The binder covered a mostly helical surface of a bacterial nucleoside 2-deoxyribosyltransferase, where a patch of leucine, methionine and valine lay among acidic side chains and arginines. The binder was an 88-residue miniprotein that faced this surface with its first and fourth helices. All structures and changes in binding described here came from computation, and none was measured.

Target sequence: MESESNRRRLYFAAPLFCEAELDFNRRARDVLTSTFDVYLPQEEGGLLREMMRDGVPAQDAARLVFQRDLEALRTCSVLLISLDGRTIDEGAAVELGFAYALGKPCYGLQTDARRMLPIGNNPMIDCALRRVFRSLEELRSWAQSGGD

Starting binder sequence: QSSEEEKREAIRIKKELVKIAIEILKEGDDVDTKELIERVKELVEQIDDEKLRKAAYEKIRAAAKSGGPSGIISLIISIYRALKKALS

Folding the sequences together gives this model.
């Protein structure tokens, strides 16, 4: 068995502004860890506050965190975006746009029934996605089958 | 030798690493990546914890192969977080 950092890196783009979102994102990551090394921005989060406590000016700290996220996007093998919420998170949508333009395979996770409309989401988002999973169980099955 | 002295050194190294990262932000693609990697190596050499030092060297080696400016920033942040964790 080798559980080294040789697994494909997955960038998980999701809202991270409340406890419910943070908890859901951790559960989604846990579903994926058998197949992917997951970059979960919220677990890299707190870095901004950490740096500011250490005396780094807020503007510089924000720029450093931004650069770390960009490097993770540049080096990831796949992106997964959480589409849950009354609106899709704007930061996550920007990250999707970066990943798609870099040629990364992009997937969606949408468990929130409120926006499951016949016409779907904004075409700039939906058309960038190879597949949209409807539940953590569906996501798990995909990851266990190799995540292609 | 004292736990307090090790903490002061780790804090100093963290501050020096952040200064390099901020320099990269300001200079952008004009930075000399080889020179910056050497400066990071010099700071890593000063880490007392052997496990941390070895782990940091492995990350530096990887960044030297493929790193542009953002890769060096990401490397610095990884070392910064490792030092922060060791202080807690």
């Amino acid at each position: 068995m080798e559980s080294e950092s040789n697994r494909r890196r997955l960038y998980f783009a999701a809202p991270l502004f409340c406890e419910a979102e943070l908890d859901f994102n951790r559960r989604a990551r846990d579903v994926l860890t058998s197949t992917f090394d997951v970059y979960l921005p919220q677990e890299e989060g707190g870095l901004l506050r950490e740096m500011m406590r250490d005396g780094v000016p807020a503007q510089d700290a924000a720029r450093l965190v931004f650069q770390r996220d960009l490097e993770a996007l540049r080096t990831c093998s796949v992106l997964l975006i959480s589409l849950d919420g009354r609106t899709i998170d704007e930061g996550a949508a920007v990250e999707l746009g970066f990943a798609y333009a870099l040629g990364k395979p992009c997937y969606g996770l949408q468990t929130d029934a409120r926006r499951m409309l016949p016409i779907g989401n904004n075409p700039m988002i939906d058309c960038a996605l190879r597949r949209v999973f409807r539940s953590l169980e569906e996501l798990r099955s995909w990851a266990q089958s190799g995540g292609d | 030798q004292s736990s307090e002295e090790e903490k002061r050194e780790a804090i100093r190294i963290k501050k020096e690493l952040v200064k390099i990262a901020i320099e990269i932000l300001k200079e952008g693609d004009d930075v000399d990546t080889k020179e910056l990697i050497e400066r990071v190596k010099e700071l890593v050499e000063q880490i007392d914890d052997e496990k941390l030092r070895k782990a940091a060297y492995e990350k530096i080696r990887a960044a030297a192969k493929s790193g542009g400016p953002s890769g060096i920033i990401s490397l610095i942040i990884s070392i910064y977080r490792a030092l922060k964790k060791a202080l807690s």

Each mutant was built on the template, meaning the best design up to that point, and compared with it. Edits were always to the binder and came three at a time, so an outcome belonged to the set as a whole.

## Mutant 1

Ala21 to Gly trimmed a side chain resting on target Leu64. Ser70 to Ala removed a hydroxyl hydrogen-bonded to target Glu71 and Arg74, and Tyr80 to Phe removed one bonded to target Asp54. The mutant ranked far worse than the starting design. It could not be placed reliably on the target, so the loss of those hydrogen bonds was only a possible cause.

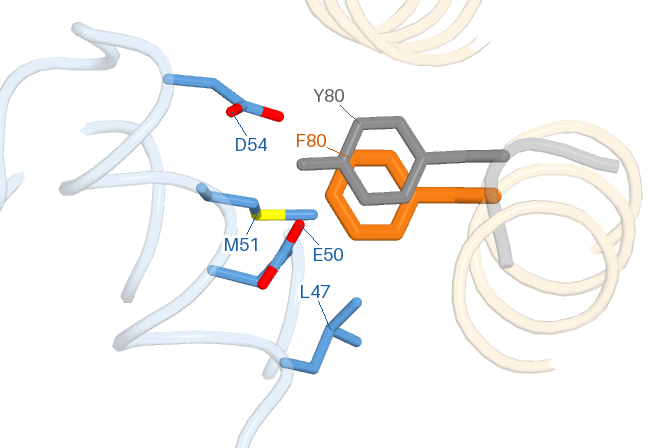
Tyr80 to Phe beside target Leu47, Glu50, Met51 and Asp54, with the old side chain gray, the new one orange and target residues blue. Throughout, dashed lines are the polar contacts of just the one model drawn; some don't hold up in repeat predictions, and the text doesn't count them.

## Mutant 2

Ile73 to Trp and Ile77 to Met changed residues that together covered target Leu47, Leu64, Gln67 and Arg68, while Ser78 to Lys replaced a hydrogen-bond partner of that arginine. This set scored far below the template. No dependable complex emerged, though a bulky indole and a positive charge near target Arg68 were both plausible liabilities.

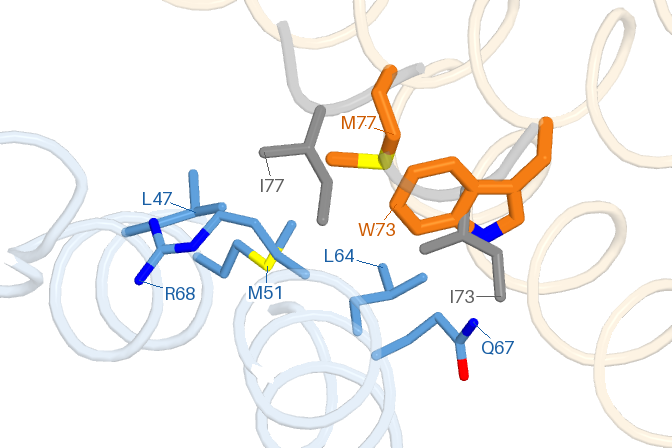
Ile77 to Met and Ile73 to Trp, with target Leu47, Leu64, Gln67 and Arg68.

## Mutant 3

Ala21 to Gly and Ile73 to Val shortened two residues touching target Leu64, and Arg81 to Phe replaced the salt-bridge partner of target Glu44. The edits were predicted to weaken binding. Gly21 and Phe81 only grazed the target, Val73 kept just target Gln67, and binder Ser74 and Ser78 lost their hydrogen bonds to target Arg68. Giving up both packing and polar contacts for nothing in return probably explained the decline.

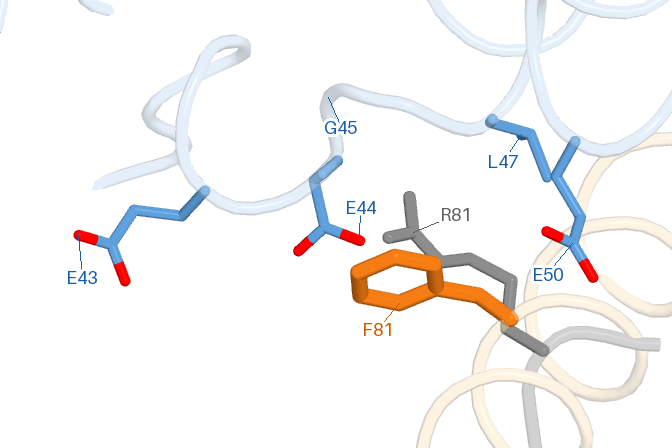
Arg81 to Phe, with target Glu43, Glu44 and Leu47.

## Mutant 4

Ile22 to Val altered a contact with target Asp60, Gly71 to Gln added a side chain near target Glu71, and Ile77 to Ser changed a residue lying against target Leu47, Leu64 and Arg68. The mutant ranked far worse and gave no trustworthy binding geometry. A small polar serine may have left the target's leucines poorly covered.

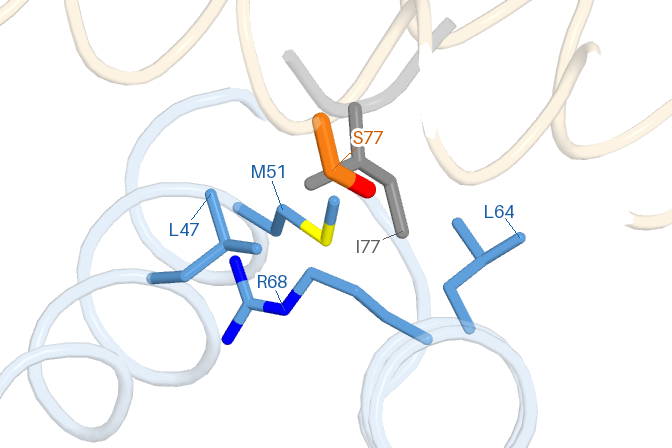
Ile77 to Ser, with target Leu47, Met51, Leu64 and Arg68.

## Mutant 5

The edits were Ile22 to Lys, beside target Asp60; Ser74 to Asn, against target Arg68 and Glu71; and Arg81 to Val, at the salt bridge to target Glu44. Together they scored below the template. Lys22 paired with target Asp60 and Asn74 hydrogen-bonded to target Arg68, but binder Ser78 let go of that arginine and Val81 hardly reached the surface. The losses seemingly outweighed the new charge pair.

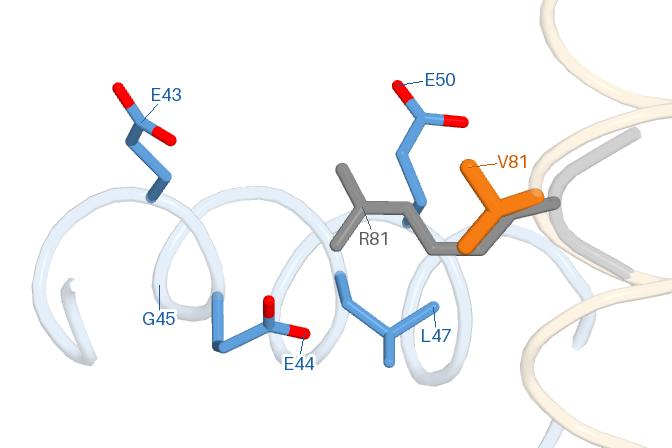
Arg81 to Val, with target Glu43, Glu44 and Leu47.

## Mutant 6

Lys14 to Arg exchanged the partner of target Asp54, Ile22 to Trp enlarged the residue on target Asp60, and Gly71 to His put a ring where glycine had brushed target Glu71. Predicted binding weakened sharply. Crowding by the larger side chains was conceivable, but the modelled complex was too uncertain to show it.

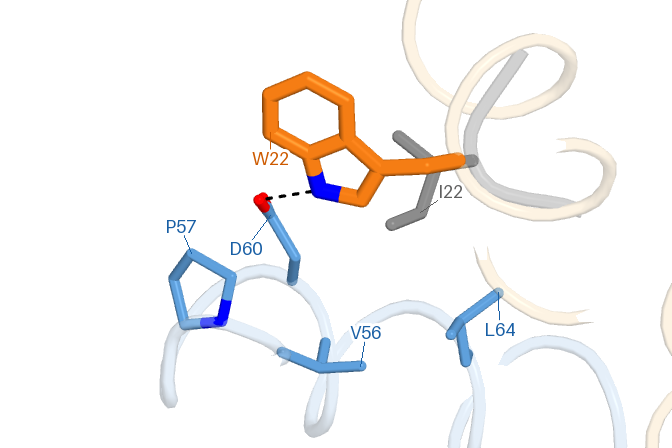
Ile22 to Trp, with target Val56, Pro57, Asp60 and Leu64.

## Mutant 7

Ile77 to Val shortened the residue on the target's leucines, Ser78 to Leu removed a hydroxyl bonded to target Arg68, and Lys84 to Ala cut back a contact with target Glu50. The mutant ranked worse. Binder Val77 and Ile73 both missed target Leu64, Leu78 found no lasting partner, and hydrogen bonds to target Arg68 and Arg74 disappeared. New bonds from Tyr80 to the target backbone apparently could not compensate.

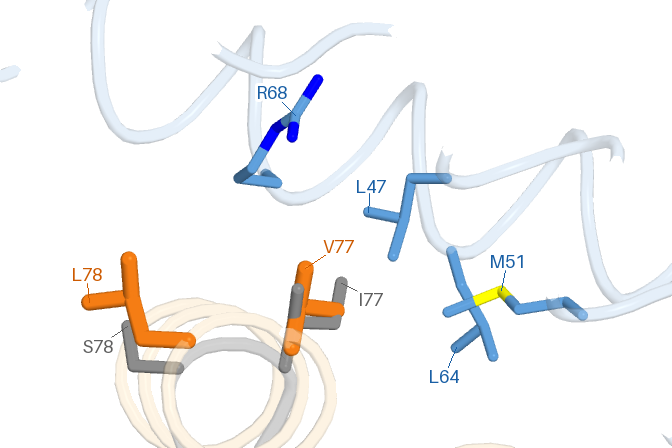
Ile77 to Val and Ser78 to Leu, with target Leu47, Leu64 and Arg68.

## Mutant 8

Val18 to Ile changed a contact with target Val56, Ile77 to Met lengthened the residue on target Leu47, Leu64 and Arg68, and Arg81 to Gln neutralized the partner of target Glu44. The result ranked about level with the template, which was retained. Met77 additionally reached target Met51 and Val65, Ile18 moved onto target Met51, and Gln81 lay on target Leu47. Broader nonpolar packing may have offset the loss of the salt bridge and of hydrogen bonds to target Arg68.

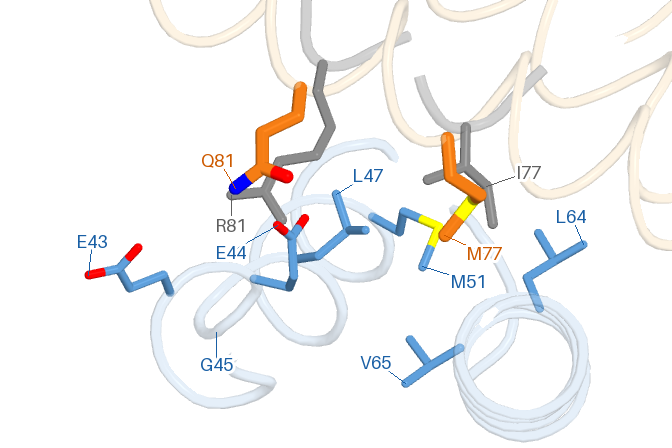
Ile77 to Met and Arg81 to Gln, with target Glu44, Leu47, Met51, Leu64 and Val65.

## Mutant 9

Ala10 to Leu changed a residue with no lasting target contact, Ser70 to Gly removed the hydroxyl bonded to target Glu71 and Arg74, and Ile77 to Leu reshaped the side chain on target Leu47, Leu64 and Arg68. This mutant ranked better and became the template, carrying all three edits forward.

Leu77 lay against target Met51, Leu64 and Arg68, and binder Tyr80 gained a hydrogen bond to the backbone of target Glu50. Binder Ile22 shifted from target Asp60 to Val56, Gly70 only skimmed the target, and Leu10 stayed clear. Leucine branches farther from the backbone than isoleucine and may have fitted the patch better, although its effect was not isolated.

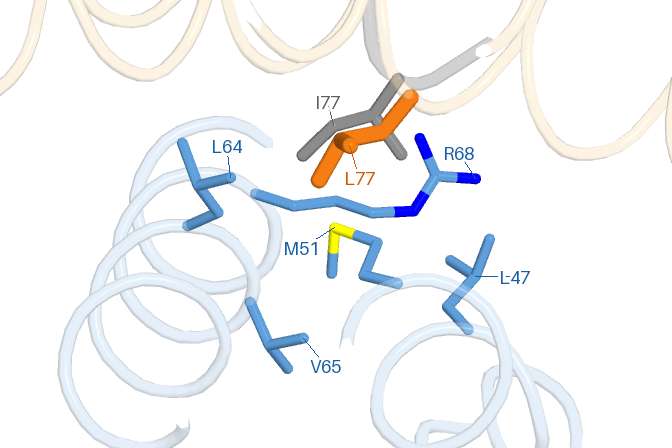
Ile77 to Leu, with target Leu47, Met51, Leu64 and Arg68.

## Mutant 10

Leu25 to Gln put an amide where leucine had touched target Asp60, Arg63 and Leu64. Leu77 to Tyr enlarged the residue on target Met51, Leu64 and Arg68, and Arg81 to Ala removed the bridge to target Glu44. The mutant scored far below the new template. With no reliable placement to inspect, an oversized ring and lost packing remained conjectures.

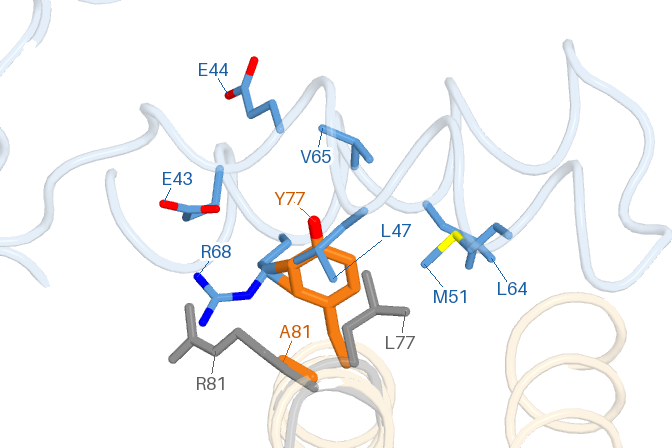
Leu77 to Tyr and Arg81 to Ala, with target Glu44, Leu47, Met51 and Leu64.

## Mutant 11

Ile22 to Leu and Leu25 to Met varied residues that between them touched target Val56, Asp60, Arg63 and Leu64. Tyr80 to Met replaced a ring whose residue hydrogen-bonded to target Asp54 and the backbone of Glu50 and Met51. The set was predicted to weaken binding greatly. Leu22 and Met25 still met the target, and Met80 kept target Leu47 and Met51 but made none of tyrosine's hydrogen bonds, a likely part of the cost.

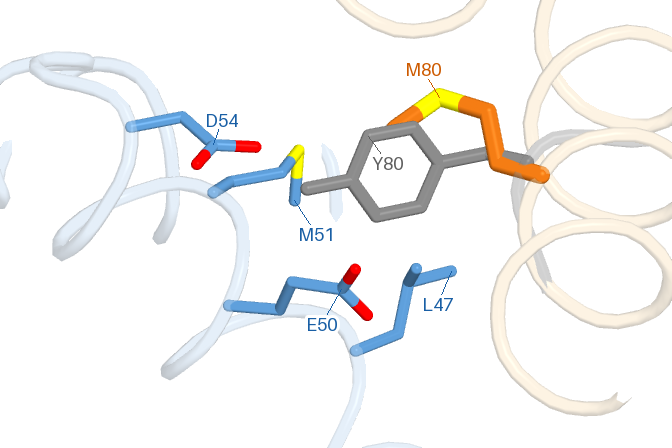
Tyr80 to Met, with target Leu47, Glu50, Met51 and Asp54.

## Mutant 12

Ile73 to Lys brought a charge to a contact with target Leu64 and Gln67, Ser74 to Ala removed a hydroxyl near target Arg68 and Glu71, and Arg81 to Ser shortened the partner of target Glu44. The mutant ranked worse. Lys73 hydrogen-bonded to target Gln67, but Ala74 lacked the backbone bond to target Arg68, and Ser81 offered target Glu44 only a hydrogen bond. Weaker polar pairing and a charge beside the nonpolar patch may both have contributed.

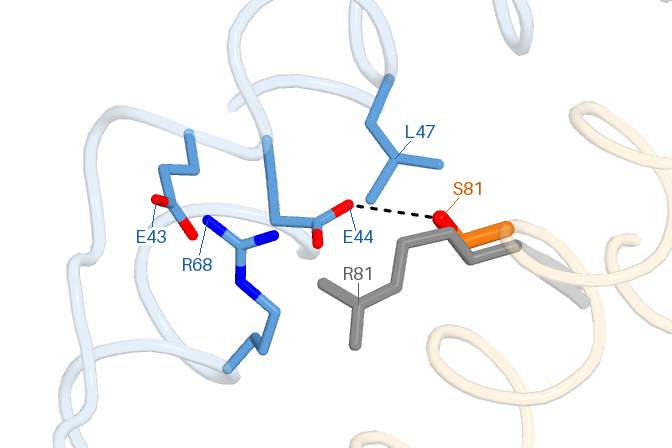
Arg81 to Ser, with target Glu43, Glu44, Leu47 and Arg68.

## Mutant 13

Ile22 to Arg replaced a contact with target Val56, Gly71 to Ala added a methyl near target Glu71, and Ser78 to Asp placed an acid where serine had bonded to target Arg68. These edits were predicted to strengthen binding, and all three passed into the template.

Arg22 rested on target Pro57 and formed a salt bridge with target Asp60, while Asp78 formed another with target Arg68. Ala71 made a backbone hydrogen bond to target Glu71, and binder Ser74 gained a further bond to target Arg68. Matching charges around an intact nonpolar center probably helped, though no single edit could be credited.

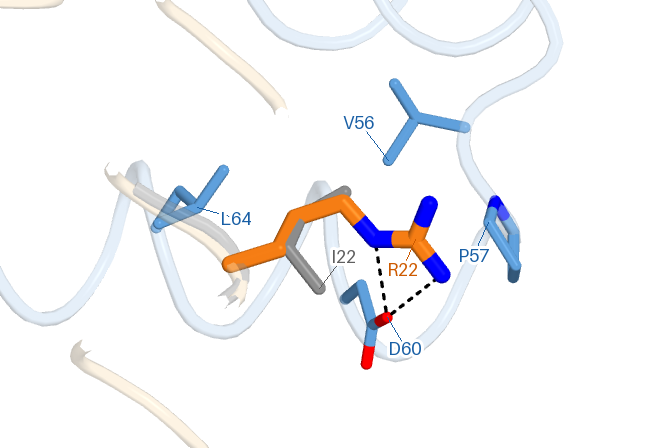
Ile22 to Arg, with target Val56, Pro57, Asp60 and Leu64.

## Mutant 14

Gly70 to Phe added a ring where glycine had skimmed target Glu71, Leu77 to Met changed the residue on target Leu47, Met51, Leu64 and Arg68, and Lys84 to Tyr altered a contact with target Glu50. The mutant scored below the updated template. Met77 and Tyr84 kept the same partners and Phe70 reached target Gln67, so the contacts did not explain the drop.

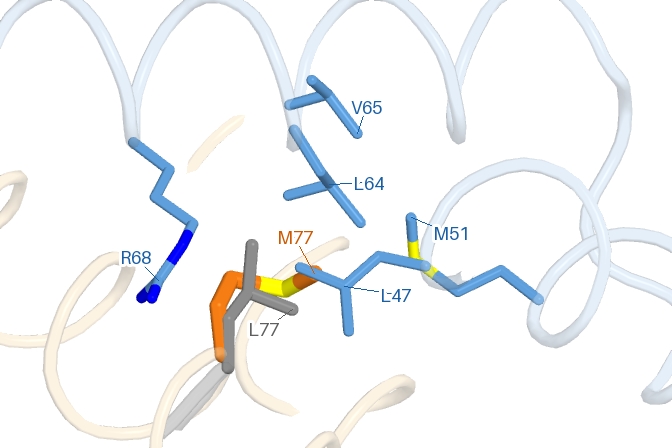
Leu77 to Met, with target Leu47, Met51, Leu64 and Arg68.

## Mutant 15

Arg22 to Ile and Leu77 to Ile restored the starting residues at the bridge to target Asp60 and on the nonpolar patch, while Arg81 to Trp replaced the partner of target Glu44. The combination ranked worse. Both salt bridges vanished and Ile77 fell short of target Met51. Those losses probably cost more than was recovered by Trp81 lying across target Gly46, Leu47 and Glu50, or by binder Lys84 pairing with that last glutamate.

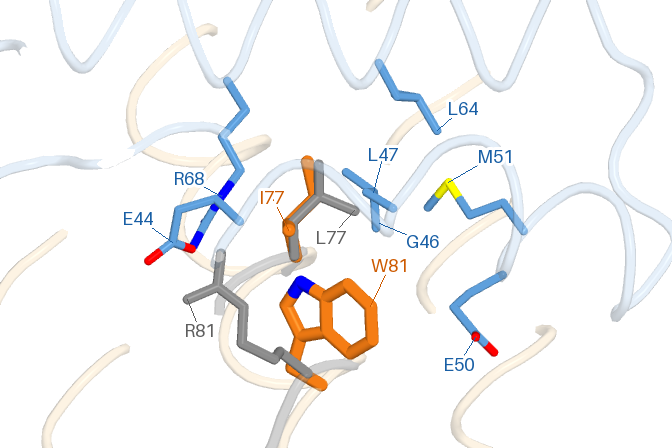
Leu77 to Ile and Arg81 to Trp, with target Glu44, Leu47, Glu50, Met51 and Leu64.

## Mutant 16

Val18 to Ala shortened a residue in marginal contact with target Val56. Leu36 to Met and Tyr57 to Glu fell on the binder's second and third helices, with no steady partners on the target. Predicted binding was essentially unchanged, and the edits were not kept. Ala18 still grazed target Val56, which binder Arg22 now also touched, and the other two stayed off the interface, likely explaining the indifference.

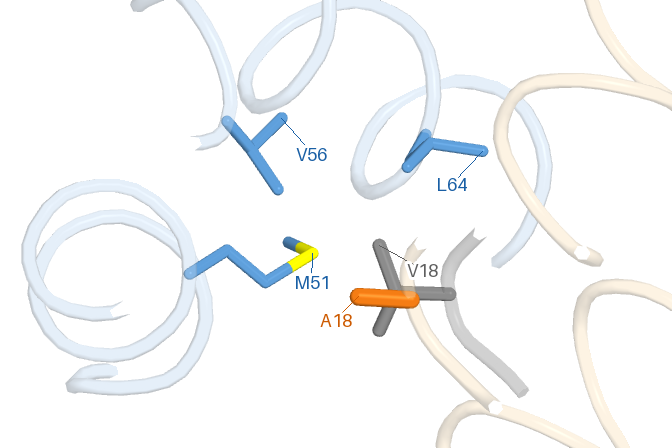
Val18 to Ala, with target Met51, Val56 and Leu64.

## Mutant 17

Leu77 to His put a polar ring on the target's nonpolar patch, Tyr80 to Phe removed the hydroxyl bonded to target Asp54 and nearby backbone, and Arg81 to Lys kept a positive charge opposite target Glu44. The mutant ranked far worse. Lys81 preserved its salt bridge, but the binder shifted: His77 left target Met51 and Leu64, Phe80 moved toward target Gly46, and binder Lys14 parted from target Asp54. This suggested that Leu77 and Tyr80 had helped hold the helices in register.

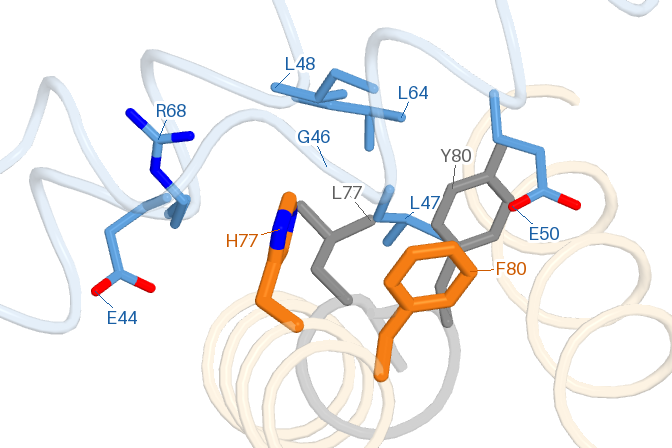
Tyr80 to Phe and Leu77 to His, with target Gly46, Leu47, Leu48, Glu50 and Arg68.

## The final design and what the target favored

The best design overall was mutant 13, which ranked better than the start. It carried Ala10 to Leu, Ser70 to Gly and Ile77 to Leu from mutant 9, along with its own Ile22 to Arg, Gly71 to Ala and Ser78 to Asp, and its interface was modelled with confidence.

Final binder sequence: QSSEEEKRELIRIKKELVKIAREILKEGDDVDTKELIERVKELVEQIDDEKLRKAAYEKIRAAAKSGGPGAIISLILDIYRALKKALS

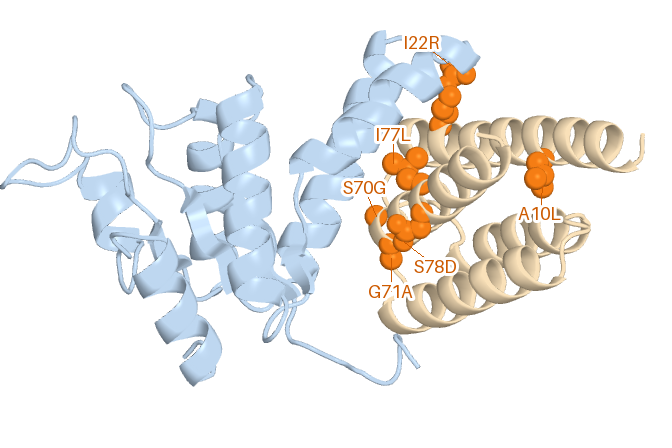
The whole final complex, with the target pale blue, the binder pale orange and side chains that differ from the start as orange spheres.

The predictions favored a nonpolar center with a medium-sized aliphatic residue at binder position 77. Leucine there covered target Leu47, Met51 and Leu64, while binder Ala21, Leu25 and Ile73 closed around target Leu64. Methionine at 77 gave mixed results. Beside it, binder Tyr80 supplied both a ring for packing and a hydroxyl for target Asp54 and the neighboring backbone, and every mutant lacking it ranked far worse.

At the rim, the predictions favored complementary charges: binder Lys14, Arg22, Asp78 and Arg81 faced target Asp54, Asp60, Arg68 and Glu44, respectively. Small residues at binder positions 70, 71 and 74 suited the stretch by target Glu71, with Ser74 also bonding to target Arg68. A new salt bridge did not ensure a gain when other contacts were lost, and the only mutant to hold level without Arg81 also had broader central packing.

Because edits came in sets, the cautions were inferences too. The predictions argued against small, polar or aromatic residues at binder position 77, against removing the Tyr80 hydroxyl, and against bulky rings at binder positions 22, 70, 71, 73 and 81.